# Tuning a minibinder against an Actinokineospora deaminase

The starting design was an 84-residue helical minibinder set against a basic surface of the nucleic acid/nucleotide deaminase of a polymorphic toxin system from Actinokineospora.

Target: MPDRRTSDGVRDKTTGHVHHDDWPAIGDRRDTPVVSGYHPRWSAVAEQGLIEVGLRKRNARFLSAHVEIQVAAMMIATGRREVELTINHRPCPDNAPYLGCGSALPRYLPTGYTLTIYGTTIDGQPTVLRAQGQR

Starting design: QSIEYTIKKLKKLLKNAEEQGYNDQEFMFLIFLFMDEIIKKEKMRNKAEIAEIIEAVREEVAEEYGLDDSDLEILFKAFLEDDD

The two are predicted to dock like this:
């Protein structure tokens, strides 16, 4: 039984399904689907990488928990240059002075890396975000 | 500003966000932005004041909006750390 607080109102987390033939072999045994929230390995790696490319520390901490950012960290760690990801919502937008995923991903991913993100609007309409690395 | 007033402002913001269908990542971003604004503009000058607001926010929003308390804790610790 979930605890009282979690069983009564826990909001479903954002999940992402990576479209890559050998993705389960890239991460630890259960990094698919990728789930939002601070991951002790992938969020920590991503947080440091975002700081290295110039994001403010709070921005990096915030973004490092996102599905899209965790997947980007996995791509870099394994050398996977082209990945397609489906998430069950839309990527978060920019809000100055803080970057959302669409602006952060090209800065974080190295040149030659492309993450394509298929999302869904509130109204159920498909979205596509293509993040091409520029590091 | 009282803690009660601050929480009232946040809850109004989050209620509107829920009506718009925000996901957990968008809720977390909105809460992050709210905290940043409060600390910058409301004269929150020391870590004890910041920690008090953090705790009140965690108590009020985690259960009501179904947000992961450990994720909130990790995010909010960034406000007690240097941002440079």
């Amino acid at each position: 039984m979930p605890d009282r607080r979690t069983s009564d109102g826990v909001r479903d987390k954002t999940t992402g399904h990576v479209h890559h033939d050998d993705w389960p072999a890239i991460g630890d045994r259960r990094d698919t689907p990728v789930v939002s929230g601070y991951h002790p390995r992938w969020s920590a790696v991503a947080e440091q990488g975002l700081i290295e490319v110039g994001l403010r520390k709070r921005n990096a901490r915030f973004l490092s928990a996102h599905v899209e950012i965790q997947v980007a960290a996995m791509m870099i760690a394994t050398g996977r240059r082209e990945v397609e990801l489906t998430i069950n919502h839309r990527p978060c937008p920019d809000n100055a002075p803080y970057l959302g995923c669409g602006s952060a991903l090209p800065r974080y991913l190295p040149t030659g890396y492309t993450l394509t993100i298929y999302g869904t609007t509130i109204d159920g309409q498909p979205t596509v975000l293509r993040a091409q690395g520029q590091r | 500003q009282s803690i009660e007033y601050t929480i009232k402002k946040l809850k109004k913001l989050l209620k509107n966000a829920e009506e718009q269908g925000y996901n957990d990542q968008e809720f977390m971003f909105l809460i992050f932005l709210f905290m940043d604004e409060i600390i910058k503009k409301e004269k929150m000058r020391n870590k004890a004041e910041i920690a008090e607001i953090i705790e009140a926010v965690r108590e009020e929003v985690a259960e009501e909006y179904g947000l992961d308390d450990s994720d909130l804790e990790i995010l909010f610790k960034a406000f007690l750390e240097d941002d440079d």

All structures and binding effects described here were computed, and however reasonable they look, none was measured.

Binder helix 2 ran across the site, with Asp24 and Gln25 against target Thr14 and Ser36, and Phe29 and Phe32 against target Phe62 and Tyr98. The binder loop around Gly66 held target Arg11 through backbone hydrogen bonds. Farther along, binder Asp68 and Asp71 paired with target Lys13, while helix 4 and the acidic tail met target Lys57, Arg58 and Arg61. This design was the first reference, the running best on which replacements were made and judged.

## Design 1

E26K/F32L/E63D was predicted to be deleterious. Reversing the charge at binder position 26 removed a salt bridge to target Arg90, a plausible cost. Leu32 kept the phenylalanine's partners, while the shorter Asp63 no longer reached target Arg5.

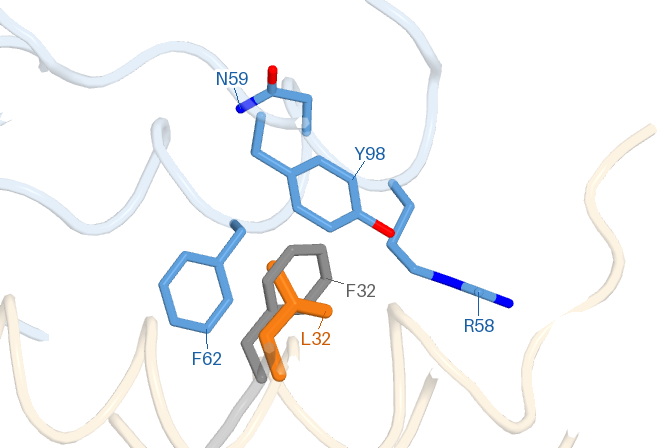
F32L, with the old side chain gray, the new one orange, and target Arg58, Phe62 and Tyr98 blue. Each close-up shows one of several predicted models, with close polar atoms joined by dashes; the discussion ignores those that don't recur across predictions.

## Design 2

F32V/E63F/L67F came out neutral in the prediction and was not kept. Val32 still met target Phe62 and Tyr98 but lost Arg58. Phe67 settled against target Arg11, perhaps offsetting the binder loop's lost backbone hydrogen bonds to that residue.

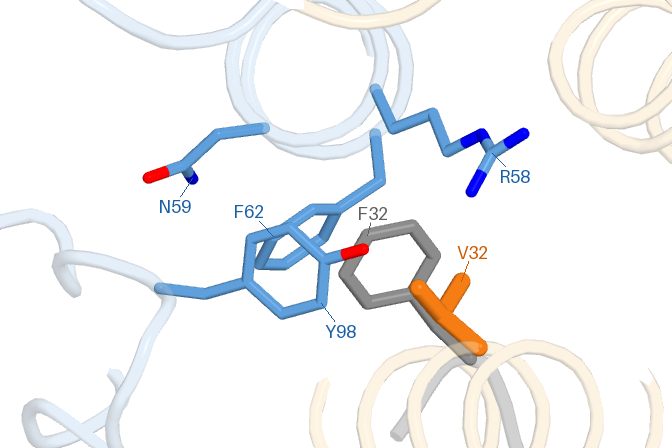
F32V beside target Arg58, Phe62 and Tyr98.

## Design 3

D24W/F32Q/D68W was predicted to be strongly deleterious. The binder could not be placed reliably, so there were no new contacts to read. Both aspartates had lain against target Lys13, and bulky, uncharged indoles probably suited that polar site poorly.

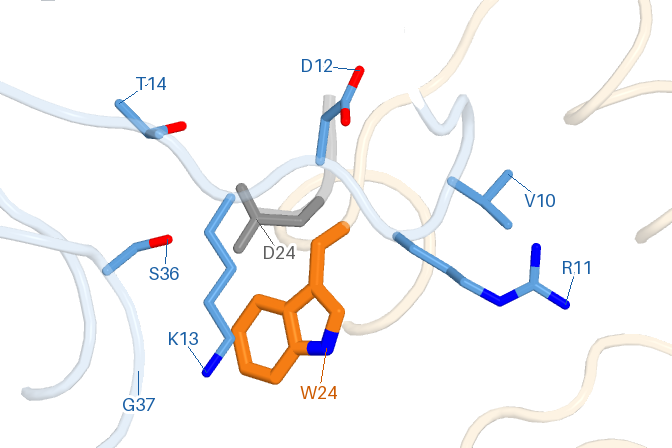
D24W with target Lys13, Thr14 and Ser36.

## Design 4

The prediction for N23R/F27L/G66N was deleterious. Arg23 traded a hydrogen bond to target Thr14 for a salt bridge to target Asp12. Leu27 and Asn66 both lost their hold on target Arg11, and the new ion pair apparently did not compensate.

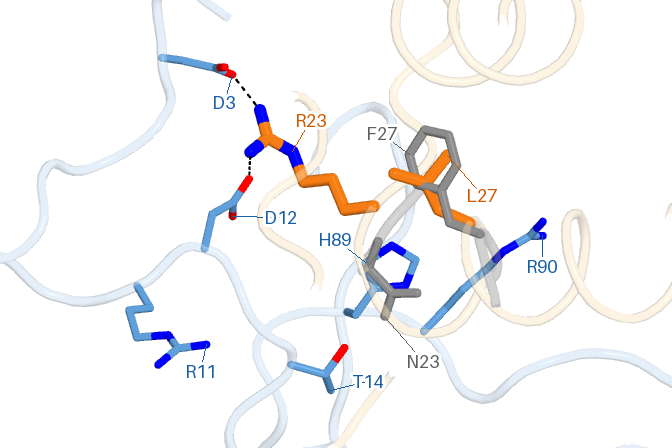
N23R/F27L near target Arg11, Asp12, Thr14 and His89.

## Design 5

A strongly deleterious effect was predicted for Y22H/Q25T/D68W. Gln25 had hydrogen-bonded to target His66, Val67 and Glu68, whereas the shorter threonine only rested against His66. His22 and Trp68 gained hydrogen bonds to target Arg11, but binder positions 68 and 71 lost their salt bridges to target Lys13.

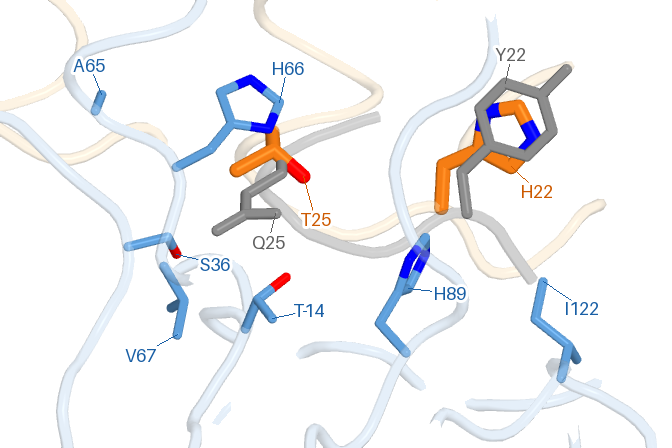
Q25T/Y22H with target Thr14, Ser36, His66 and His89.

## Design 6

D24A/D36A/E81V was predicted to be deleterious. Removing these carboxylates cost hydrogen bonds to target Thr14, Ser36 and Tyr98 and salt bridges to target Arg58 and Arg61. The new backbone bonds were probably a poor substitute on so basic a surface.

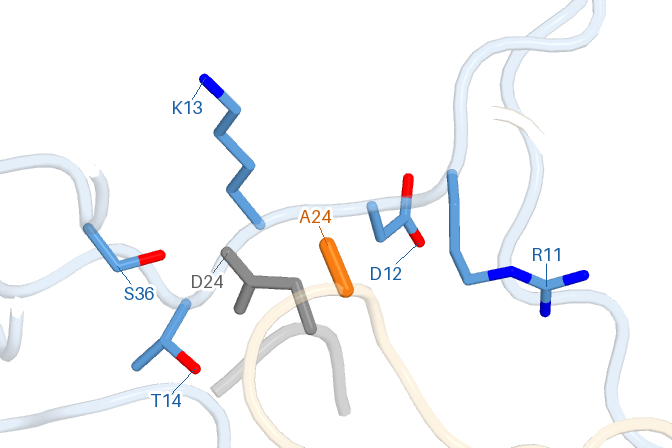
D24A beside target Arg11, Asp12, Lys13 and Thr14.

## Design 7

For E18R/F27M, the predicted effect was deleterious. Glu18 had paired with target Arg11 while Phe27 lay against it, and neither replacement found a lasting partner. The binder loop also let go of Arg11, which presumably preferred an acidic neighbour to another arginine.

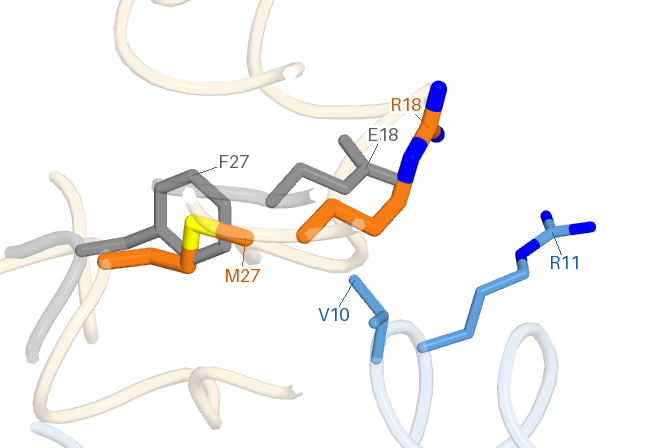
E18R/F27M near target Val10 and Arg11.

## Design 8

M28E/F32L was predicted to be neutral, and the reference stayed. Binder position 28 only grazed target Phe62 with either side chain. Leu32 retained target Phe62 and Tyr98, suggesting, as valine had, that this patch could accept an aliphatic group.

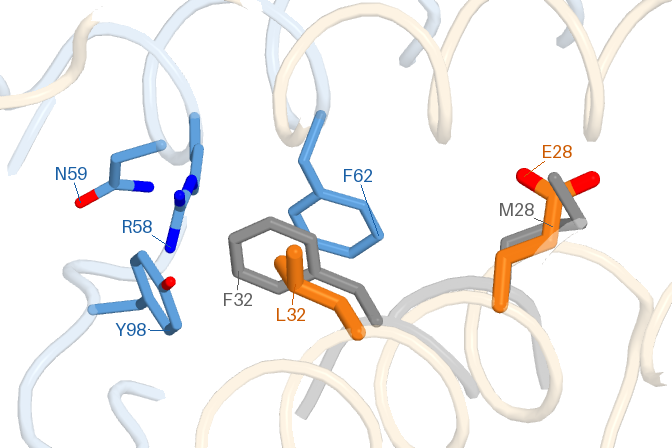
F32L/M28E with target Arg58, Phe62 and Tyr98.

## Design 9

D24W/D69Y/D83Y was strongly deleterious in the prediction. Trp24 lay against target Lys13, Ser36 and Gly37 without the aspartate's hydrogen bonds, and Tyr83 lost the grip on the backbone of target Lys57 and Arg58. Binder position 69 made no lasting contact before or after, so the other replacements were the likelier causes.

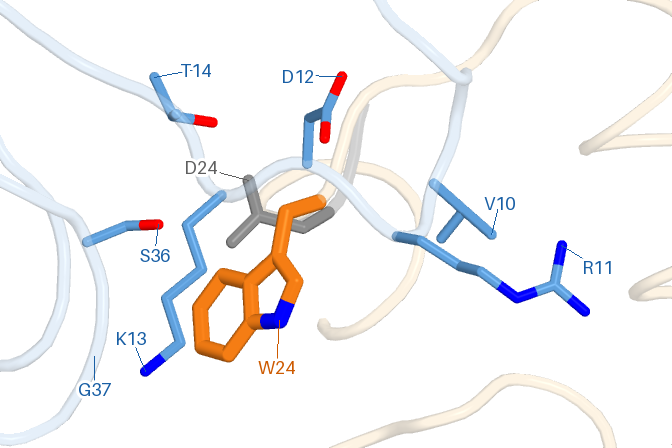
D24W among target Lys13, Thr14, Ser36 and Gly37.

## Design 10

E63Y/A78W was predicted to be strongly deleterious. Ala78 had sat close against target Arg58 and Arg61, its backbone bonded to Arg58. Trp78 lost that bond and reached target Phe62, which binder Leu75 left, suggesting that the indole crowded helix 4. Tyr63 also lost contact with target Arg5.

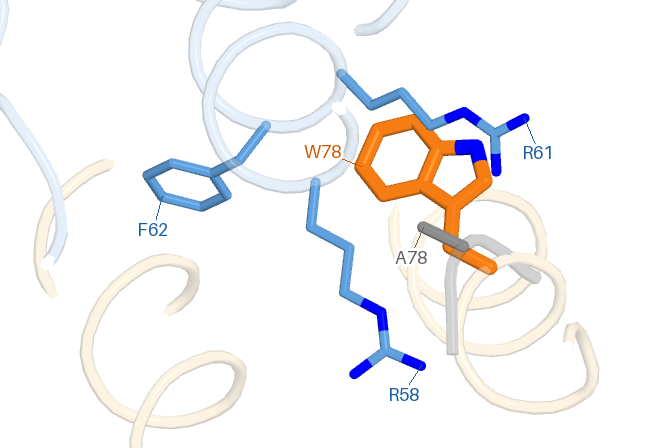
A78W beside target Arg58, Arg61 and Phe62.

## Design 11

F29G/E63F was predicted to be beneficial and became the reference. The contacts did not readily explain this: Gly29 gave up packing against target Phe62, Cys92, Asn95 and Tyr98, and Phe63 had no stable partner. Target Arg5 did gain a salt bridge with binder Glu18 and a hydrogen bond with the backbone of binder Glu64, so a small resettling may have helped.

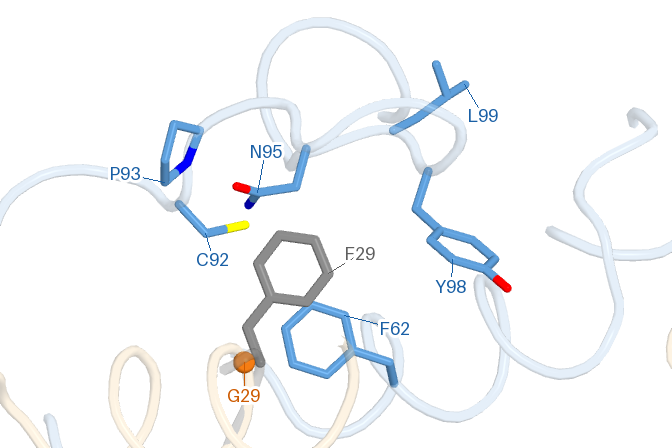
F29G with target Phe62, Cys92, Asn95 and Tyr98.

## Design 12

On the new reference, N23P/Y65F was predicted to be neutral and was not kept. Pro23 lost the hydrogen bond to target Thr14 but nestled against target His89 and Ile122. Phe65 kept the backbone bond to target Arg11, which needed no tyrosine hydroxyl.

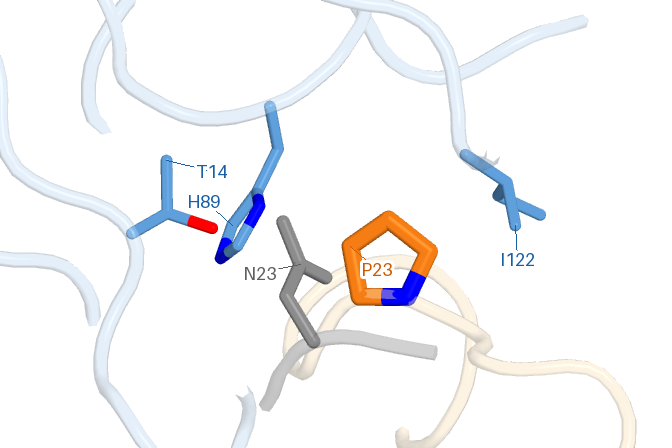
N23P near target Thr14, His89 and Ile122.

## Design 13

The prediction for Q20R/D68E/F79V was strongly deleterious. Arg20 stayed peripheral, and Glu68 preserved the salt bridge to target Lys13. Val79 lost both packing and a backbone bond with target Arg58, and helix 4 shed other hydrogen bonds, making the missing ring a reasonable suspect.

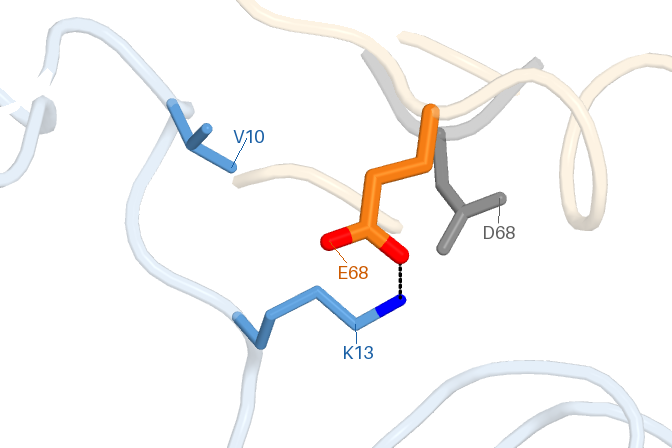
D68E beside target Val10 and Lys13.

## Design 14

Q25N/E26K/F27H was predicted to be deleterious. The binder shifted, and although Asn25 hydrogen-bonded to target Thr14, Lys26 lost the salt bridge to target Arg90 and His27 left target Arg11. As in design 1, lysine seemed a poor match for a position facing arginine.

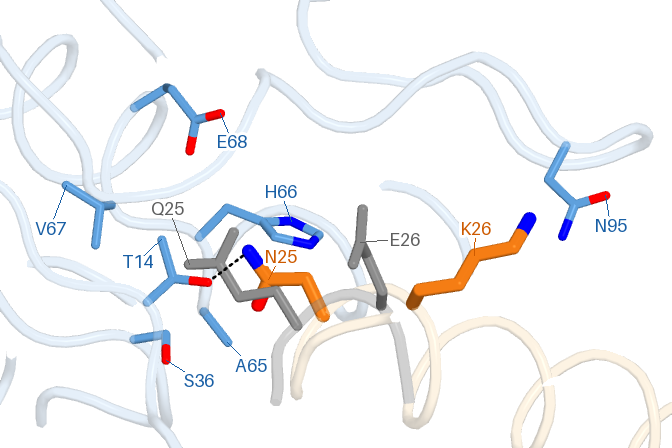
Q25N/E26K with target Thr14, His66 and Asn95.

## Design 15

A deleterious effect was predicted for D24E/D83S. Glu24 exchanged hydrogen bonds to target Thr14 and Ser36 for a salt bridge to Lys13 and a backbone bond to Asp12. Ser83 largely released the target stretch from Arg56 to Arg58, where an acidic anchor probably mattered.

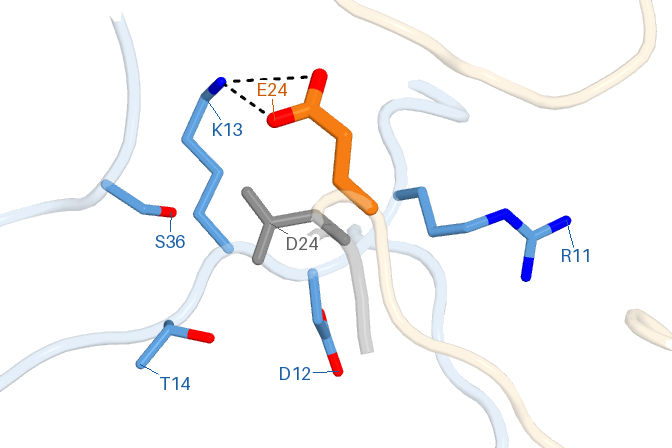
D24E among target Asp12, Lys13, Thr14 and Ser36.

## Design 16

F32W/G66R/F79M was predicted to be strongly deleterious. Trp32 and Arg66 both touched more of the target, but Arg66 brought positive charge close to target Arg11, and Met79 lost the packing against target Arg58. Repulsion and lost packing may have outweighed the added surface.

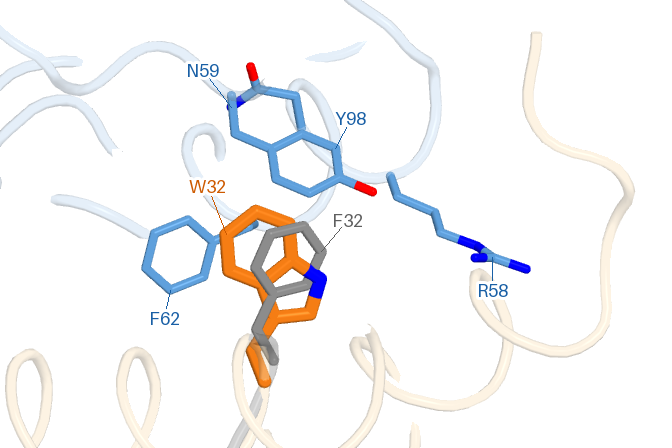
F32W beside target Arg58, Asn59, Phe62 and Tyr98.

## Design 17

D24E/F27W was neutral in the prediction, leaving the reference unchanged. This time Glu24 reproduced the aspartate's contacts, while Trp27 came away from target Arg11. Binder Glu18 and Asp36 lost their salt bridges to target Arg11 and Arg58, perhaps balanced by a new one between binder Asp83 and target Arg56.

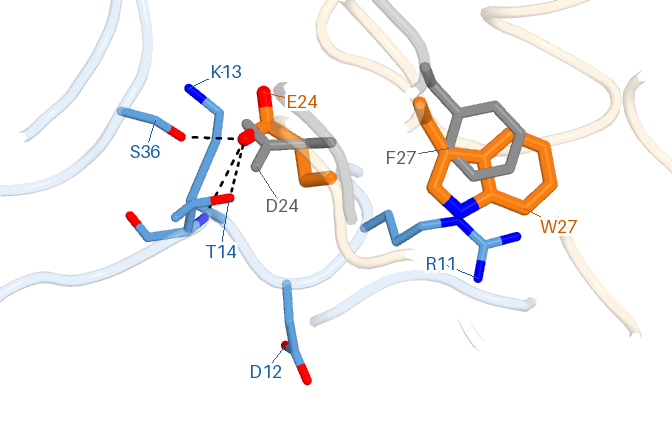
D24E/F27W with target Arg11, Lys13, Thr14 and Ser36.

## Design 18

D24Q/Q25D/K77Q was predicted to be beneficial and became the reference. The carboxylate effectively moved one residue along helix 2: Asp25 took over the hydrogen bonds to target Thr14 and Ser36, while Gln24 made a backbone bond to target Asp12. Position 77 still only brushed target Arg61. The acid may have met those hydroxyls better from its new position, though no replacement was tested alone.

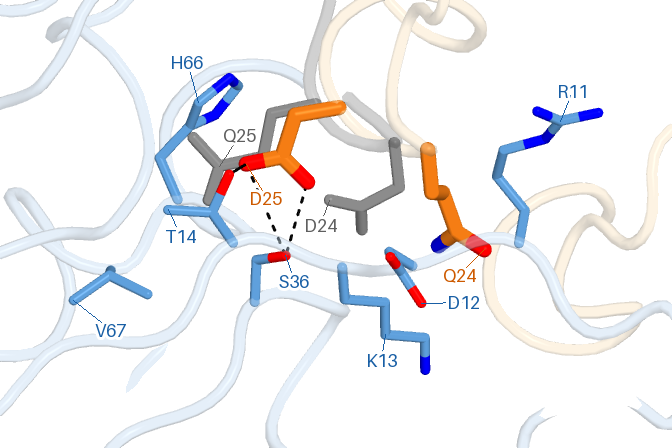
Q25D/D24Q near target Asp12, Thr14, Ser36 and His66.

## Design 19

For D71V/F79Y/E81D, the predicted effect was strongly deleterious. Val71 lost the salt bridge to target Lys13 and the hydrogen bond to target Tyr38, and the shorter Asp81 no longer reached target Arg61. Tyr79 stayed against target Arg58 without its backbone bond, so helix 4 probably loosened at both ends.

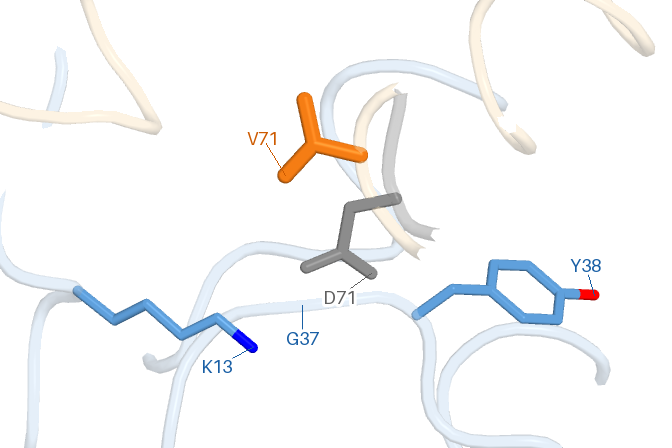
D71V beside target Lys13, Gly37 and Tyr38.

## What this target wants from a binder

Design 18 was the best overall, carrying D24Q/Q25D/F29G/E63F/K77Q. Together these replacements were predicted to be strongly beneficial relative to the start, and the interface was modelled with confidence.

Final design: QSIEYTIKKLKKLLKNAEEQGYNQDEFMGLIFLFMDEIIKKEKMRNKAEIAEIIEAVREEVAFEYGLDDSDLEILFQAFLEDDD

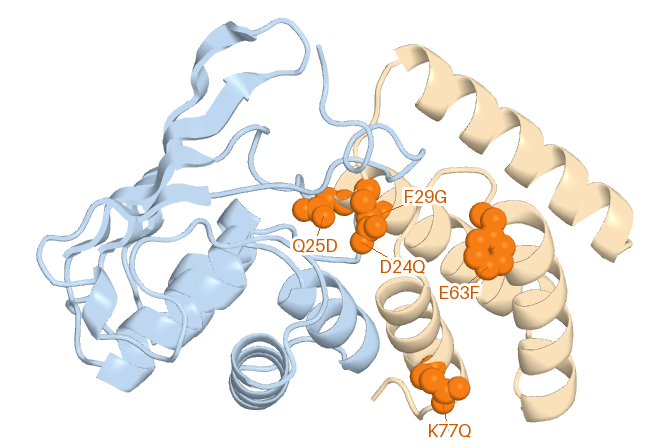
The final complex, with the target pale blue, the binder pale orange and the side chains that differ from the start as orange spheres.

The predictions favored an acidic binder face: Asp68 and Asp71 for target Lys13, Glu81 for target Arg61, and Asp83 for the target stretch from Arg56 to Arg58. They also favored a carboxylate at binder position 24 or 25 for target Thr14 and Ser36. Binder Glu18, Phe27 and the backbone around Gly66 surrounded target Arg11, and binder Asp36 paired with target Arg58, although neutral designs showed that some of these contacts could be traded.

For packing, the preferred designs kept Phe79 against target Arg58, a small Ala78 beside it, and hydrophobic residues at 32 and 75 against target Phe62. Valine and leucine both appeared at 32 in neutral designs, and position 29 needed no ring.

The predictions disfavored designs with tryptophan at binder positions 24, 68 or 78, positive charge at 18, 26 or 66, or the loss of acids from helix 4 and the tail. Because replacements always came in groups, each of these preferences remains an inference.